Designing an antibody against Pontiella NPr

A surface that mixes exposed hydrocarbon with acidic side chains poses a chemical problem: a binder has to cover the greasy parts without stranding charged groups away from water. This site on the phosphocarrier protein NPr from Pontiella, formed by two helices and neighbouring loops and strands, was such a surface. The structures and binding changes described here were all computed, and none was measured.

The target sequence was: MYLREKEGTLDTHSQIVRINSRFGLHMRPAAEISKVASNFDAIVVFYKGVRIAHAHSVVEMLMLGAFHGDELKMTSVGSDAKEALKAIADLLADYSDDQSPQDIDSEAA

The starting antibody Fv was: VH: EVQLVESGGGLVQPGGSLRLSCAASGFTLSSYMMHWVRQAPGKGLEWVASIRSDIGVIYYADSVKGRFTISADTSKNTAYLQMNSLRAEDTAVYYCARLGGSPSSGERKYYWGQGTLVTVSS VL: DIQMTQSPSSLSASVGDRVTITCRASQSVGDYVAWYQQKPGKAPKLLIYSASKLQSGVPSRFSGSRSGTDFTLTISSLQPEDFATYYCQQNFSQPLTFGQGTKVEIK

Heavy and light chain residues carry the prefixes H: and L:, and target residues have none. Numbering is sequential along each chain. Each mutant was made from the running best and compared with it.

The first mutant combined H:Gly100 to Ser with H:Lys109 to Phe in CDR-H3, and left predicted affinity about level. The lysine's salt bridge to Asp80 disappeared, and both new side chains only grazed the target. A new bridge from H:Arg98 to Asp41 may have compensated. The start remained the running best.

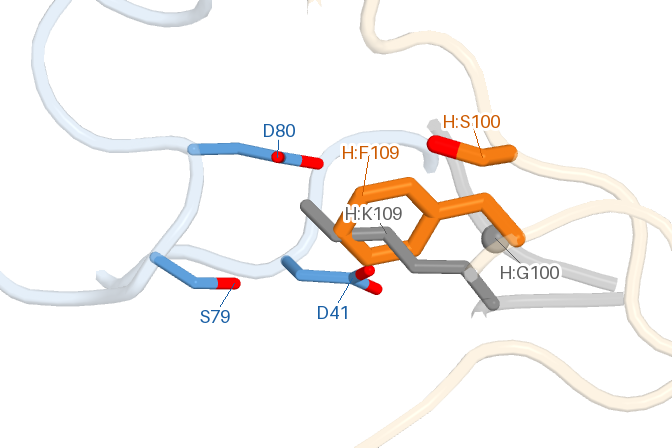
H:Gly100 to Ser and H:Lys109 to Phe near Asp41, Ser79 and Asp80, with old side chains gray, new ones orange and target residues blue. In every panel, a dashed line is a polar contact in that particular model; the text follows the consensus of the predictions, so the two can differ.

H:Ile55 to Leu, in CDR-H2, was predicted to be harmless but no improvement, and was not kept. Isoleucine had rested on Ser38 and His56. In a shifted pose, leucine lay against Ile43 and His56, apparently an even trade between similar side chains.

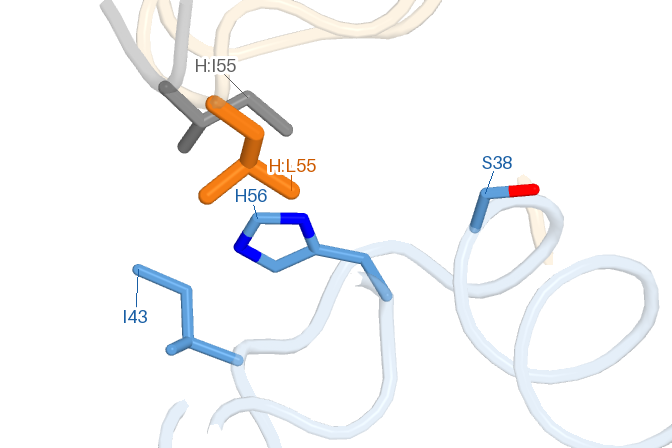
H:Ile55 to Leu beside Ser38, Ile43 and His56.

Pairing H:Ile55 to Met with L:Phe92 to Asp decreased predicted affinity sharply. The CDR-L3 phenylalanine had covered Val36, a poor neighbour for a carboxylate. However, the mutant could not be placed reliably on the target, and neither substitution could be blamed alone.

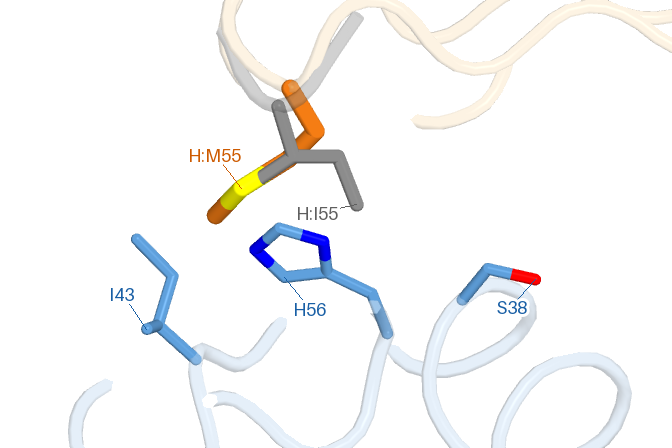
H:Ile55 to Met, laid onto the earlier pose, with Ser38, Ile43 and His56.

L:Tyr32 to Pro, in CDR-L1, made little predicted difference and was set aside. Proline packed against Phe40 as tyrosine had, suggesting that a smaller nonpolar ring could do this job.

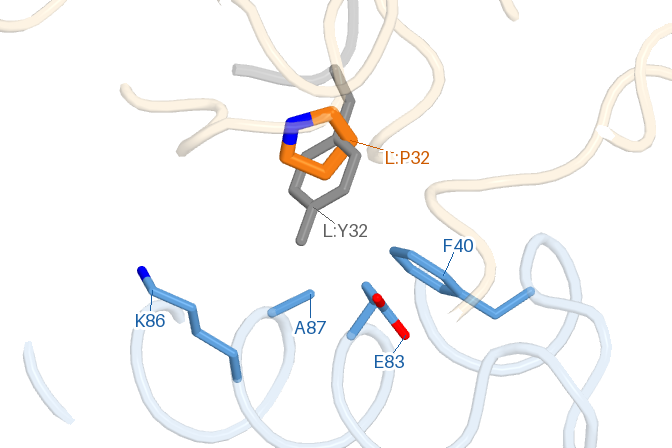
L:Tyr32 to Pro with Phe40, Glu83, Lys86 and Ala87.

L:Gly30 to Ser with L:Ser93 to Ala was predicted to be helpful, and became the running best. Glycine had made no steady contact, whereas L:Ser30 hydrogen bonded to Lys86 and Asp90, its hydroxyl able both to accept and to donate. Nearby, L:Ser28 gained a bond to Asp94. At position 93, alanine settled against Lys35 and Val36, which serine had only brushed.

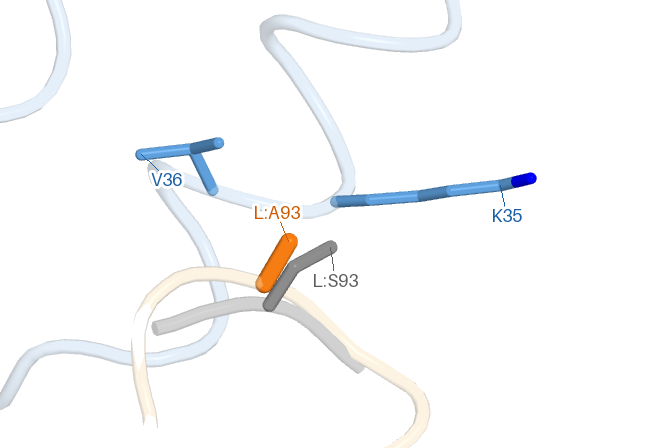
L:Ser93 to Ala beside Lys35 and Val36.

With H:Leu29 to Ile and H:Tyr32 to Ser in CDR-H1, predicted affinity increased, and both were carried forward. Position 29 made no steady contact in either form, and serine scarcely reached Asp41, where tyrosine had packed. The new contacts came from H:Ser102, which hydrogen bonded to Asp80 and Glu83. Perhaps the pair let CDR-H3 settle differently.

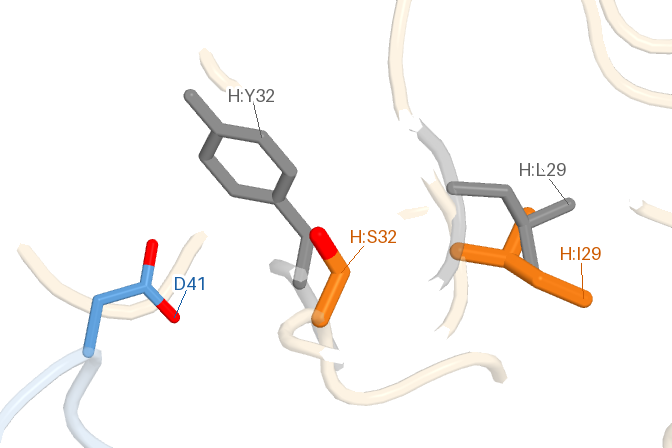
H:Leu29 to Ile and H:Tyr32 to Ser, with Asp41.

L:Phe92 to Gln was predicted to be very harmful. Phenylalanine had spread over Val36, Ala87 and Leu91, a hydrophobic patch spanning both helices, while glutamine made only glancing contacts. L:Ser28 and L:Ser30 also lost their hydrogen bonds. The ring probably both covered the patch and steadied the neighbouring loop, which would fit the earlier aspartate result too.

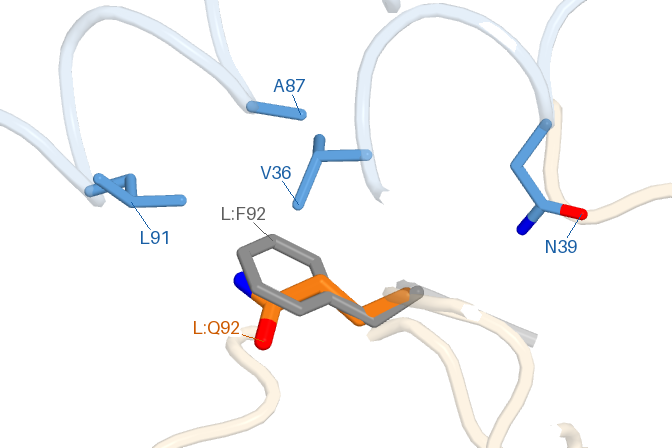
L:Phe92 to Gln with Val36, Asn39, Ala87 and Leu91.

H:Ser104 to Lys together with L:Leu96 to Tyr brought a large fall in predicted affinity. Lysine leaned on Glu83 without forming a salt bridge, replacing serine's hydrogen bond. Tyrosine bonded to Asn39, which leucine had hardly reached, but H:Ser102 lost contacts with Asp80 and Glu83, and H:Lys109 its bond to Ser79. Either larger side chain might have displaced CDR-H3.

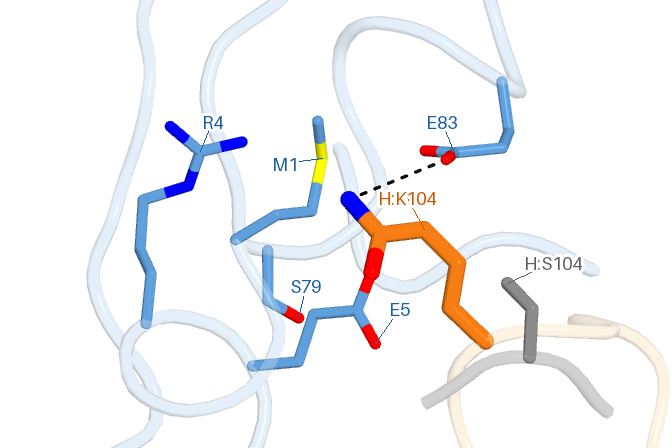
H:Ser104 to Lys, with the old binder laid onto the new pose, near Met1, Arg4, Glu5, Ser79 and Glu83.

Predicted affinity dropped steeply with H:Tyr59 to Gln and L:Tyr32 to Asp. H:Tyr59 had hydrogen bonded to Ser38, while L:Tyr32 had packed on Phe40 and Ala87 and bonded to the Glu83 backbone. No trustworthy pose emerged to show what replaced these contacts.

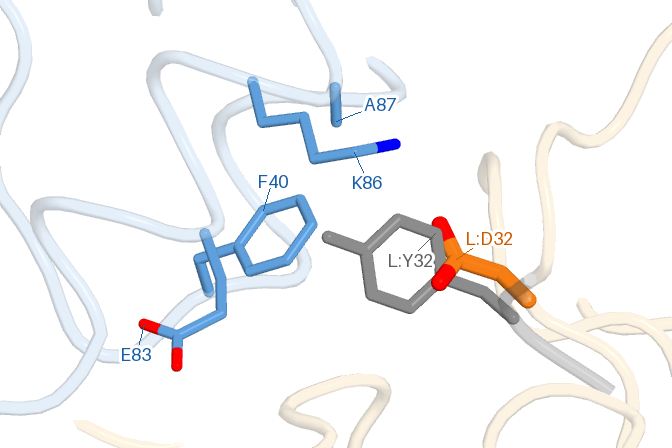
L:Tyr32 to Asp with Phe40, Glu83, Lys86 and Ala87.

H:Tyr59 to Gln, this time with L:Ser30 to Phe, was predicted to be harmless, and the running best stood. Glutamine gave up the Ser38 bond. Phenylalanine exchanged serine's hydrogen bonds for packing along Asp90, Leu91 and Asp94, perhaps offsetting polar contacts lost here and elsewhere. That pointed toward L:Asp32 as the previous mutant's likelier problem.

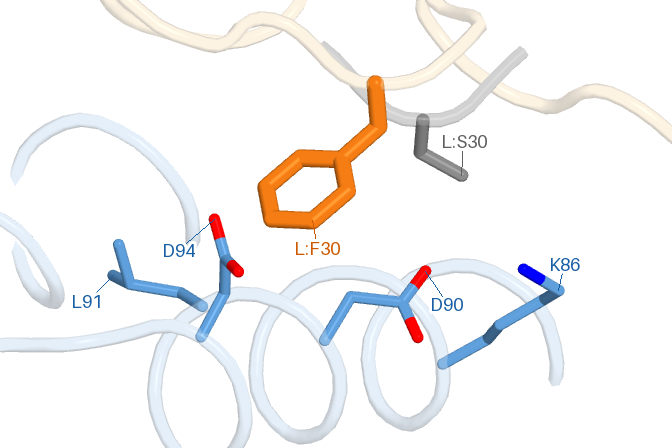
L:Ser30 to Phe with Lys86, Asp90, Leu91 and Asp94.

Combining H:Ile55 to Tyr with H:Ser105 to Arg was predicted to be strongly harmful. Tyrosine kept isoleucine's packing and added a bond to the Ala42 backbone, and arginine skimmed Asp11 from a position that had made no steady contact. H:Ser102 lost its packing on Asp80 and H:Ser104 its bond to Glu83, but these contacts hardly explained so large a decrease.

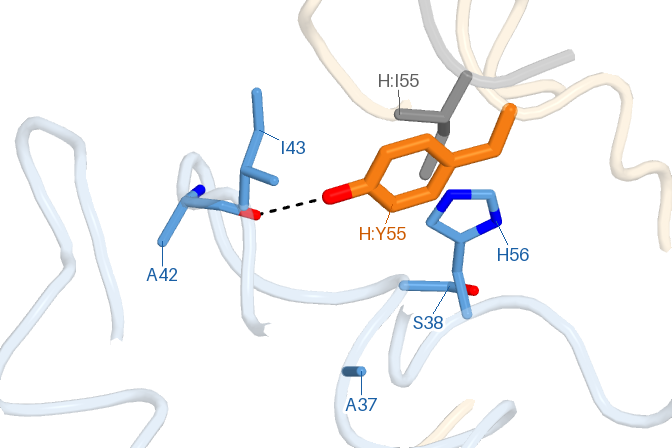
H:Ile55 to Tyr with Ala37, Ser38, Ala42, Ile43 and His56.

Reverting L:Ala93 to Ser barely moved predicted affinity, so alanine stayed. Packing on Lys35 and Val36 loosened, and H:Ser102 lost some contacts, at little apparent cost. The earlier light chain gain therefore probably owed more to L:Ser30.

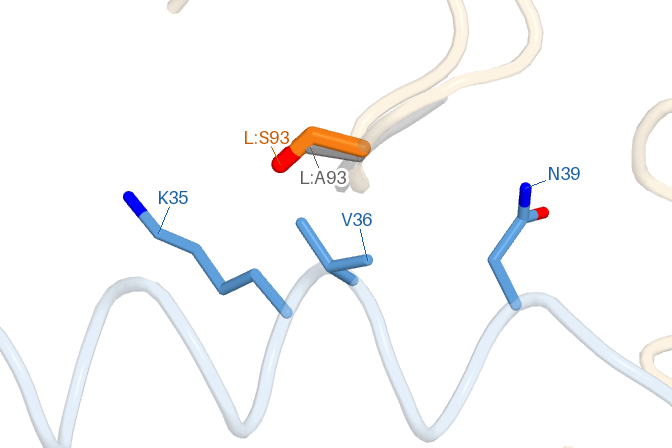
L:Ala93 to Ser with Lys35, Val36 and Asn39.

H:Pro103 to Ser increased predicted affinity and gave a new running best. Neither residue touched the target steadily, but CDR-H3 changed partners. The H:Gly101 backbone bonded to Asp80 and H:Arg108 formed a salt bridge with it, while H:Ser104 and H:Lys109 lost their links to Glu83, Asp41 and Ser79. Removing proline's backbone constraint plausibly let the loop close around Asp80.

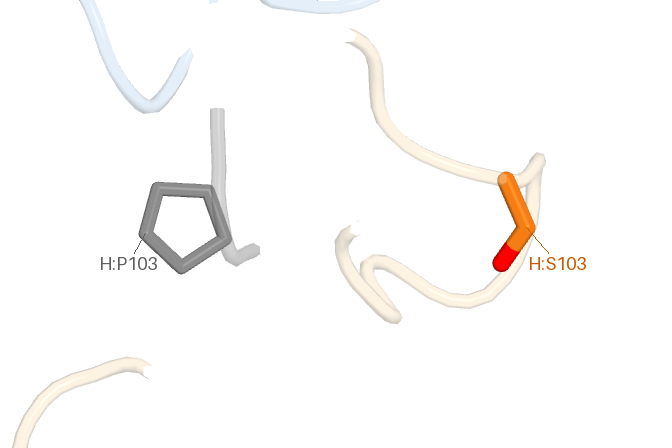
H:Pro103 to Ser, with the old binder laid onto the new pose and no target residue close enough to draw.

L:Ser30 to Ala with L:Asp31 to Pro was predicted to be harmful. Alanine still rested on Asp90 but could not make serine's hydrogen bonds, and proline removed a salt bridge to Lys86. L:Tyr32 also moved its backbone partner from Glu83 to Ala87. Leaving Lys86 without either partner may have mattered, though the substitutions were not separated.

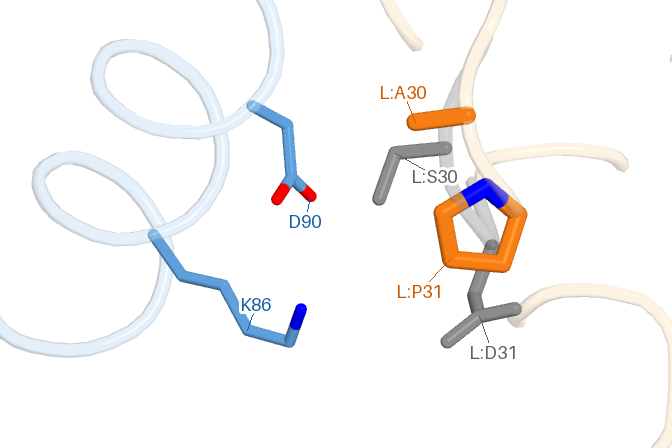
L:Ser30 to Ala and L:Asp31 to Pro beside Lys86 and Asp90.

H:Gly101 to Ser plus L:Tyr32 to Asp lowered predicted affinity greatly. The pose shifted, and serine touched Phe40 and bonded to Asp80, where glycine's backbone had held both Asp41 and Asp80. H:Arg108 lost its salt bridge, although H:Lys109 formed new ones. L:Asp32 made no steady contact, abandoning Phe40, Glu83 and Ala87. Since proline had been tolerated there, the negative charge was a plausible culprit, but aspartate was never tried alone.

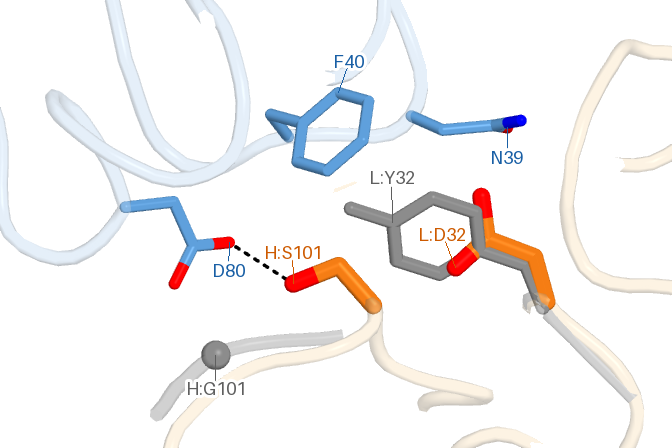
H:Gly101 to Ser and L:Tyr32 to Asp, with the old binder laid onto the new pose, near Asn39, Phe40 and Asp80.

The best design overall carried H:Leu29 to Ile, H:Tyr32 to Ser, H:Pro103 to Ser, L:Gly30 to Ser and L:Ser93 to Ala. It had a confidently modelled interface and was predicted to bind far better than the start.

Its sequence was: VH: EVQLVESGGGLVQPGGSLRLSCAASGFTISSSMMHWVRQAPGKGLEWVASIRSDIGVIYYADSVKGRFTISADTSKNTAYLQMNSLRAEDTAVYYCARLGGSSSSGERKYYWGQGTLVTVSS VL: DIQMTQSPSSLSASVGDRVTITCRASQSVSDYVAWYQQKPGKAPKLLIYSASKLQSGVPSRFSGSRSGTDFTLTISSLQPEDFATYYCQQNFAQPLTFGQGTKVEIK

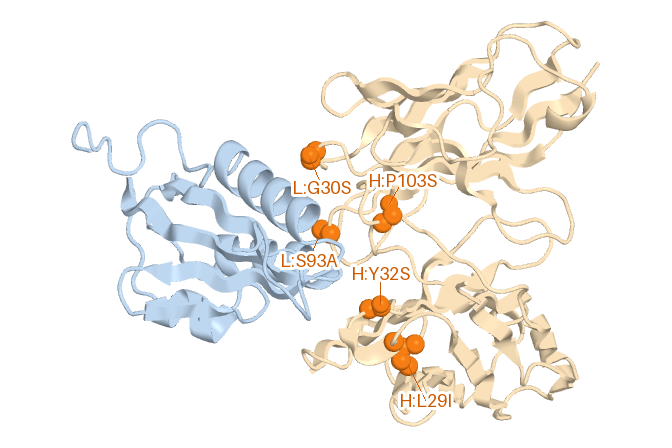
The final complex, with the target pale blue, the binder pale orange and side chains that differ from the start as orange spheres.

The predictions favored nonpolar cover at the helices: phenylalanine at L:92 over Val36 and Ala87, and a ring at L:32 against Phe40. At the charged edge they favored L:Ser30 and L:Asp31 beside Lys86 and Asp90, though phenylalanine at L:30 was tolerated. The acidic loops were best met by a CDR-H3 without proline at H:103, with H:Arg98 pairing with Asp41, and H:Gly101, H:Ser102 and H:Arg108 surrounding Asp80.

Isoleucine or leucine suited H:55. H:Arg52, L:Asn91 and L:Gln94 hydrogen bonded to the stretch from Lys35 to Ala42, but were never varied. The predictions argued most clearly against a polar side chain at L:92 and, with less certainty, against aspartate at L:32 or long basic side chains at H:104 and H:105.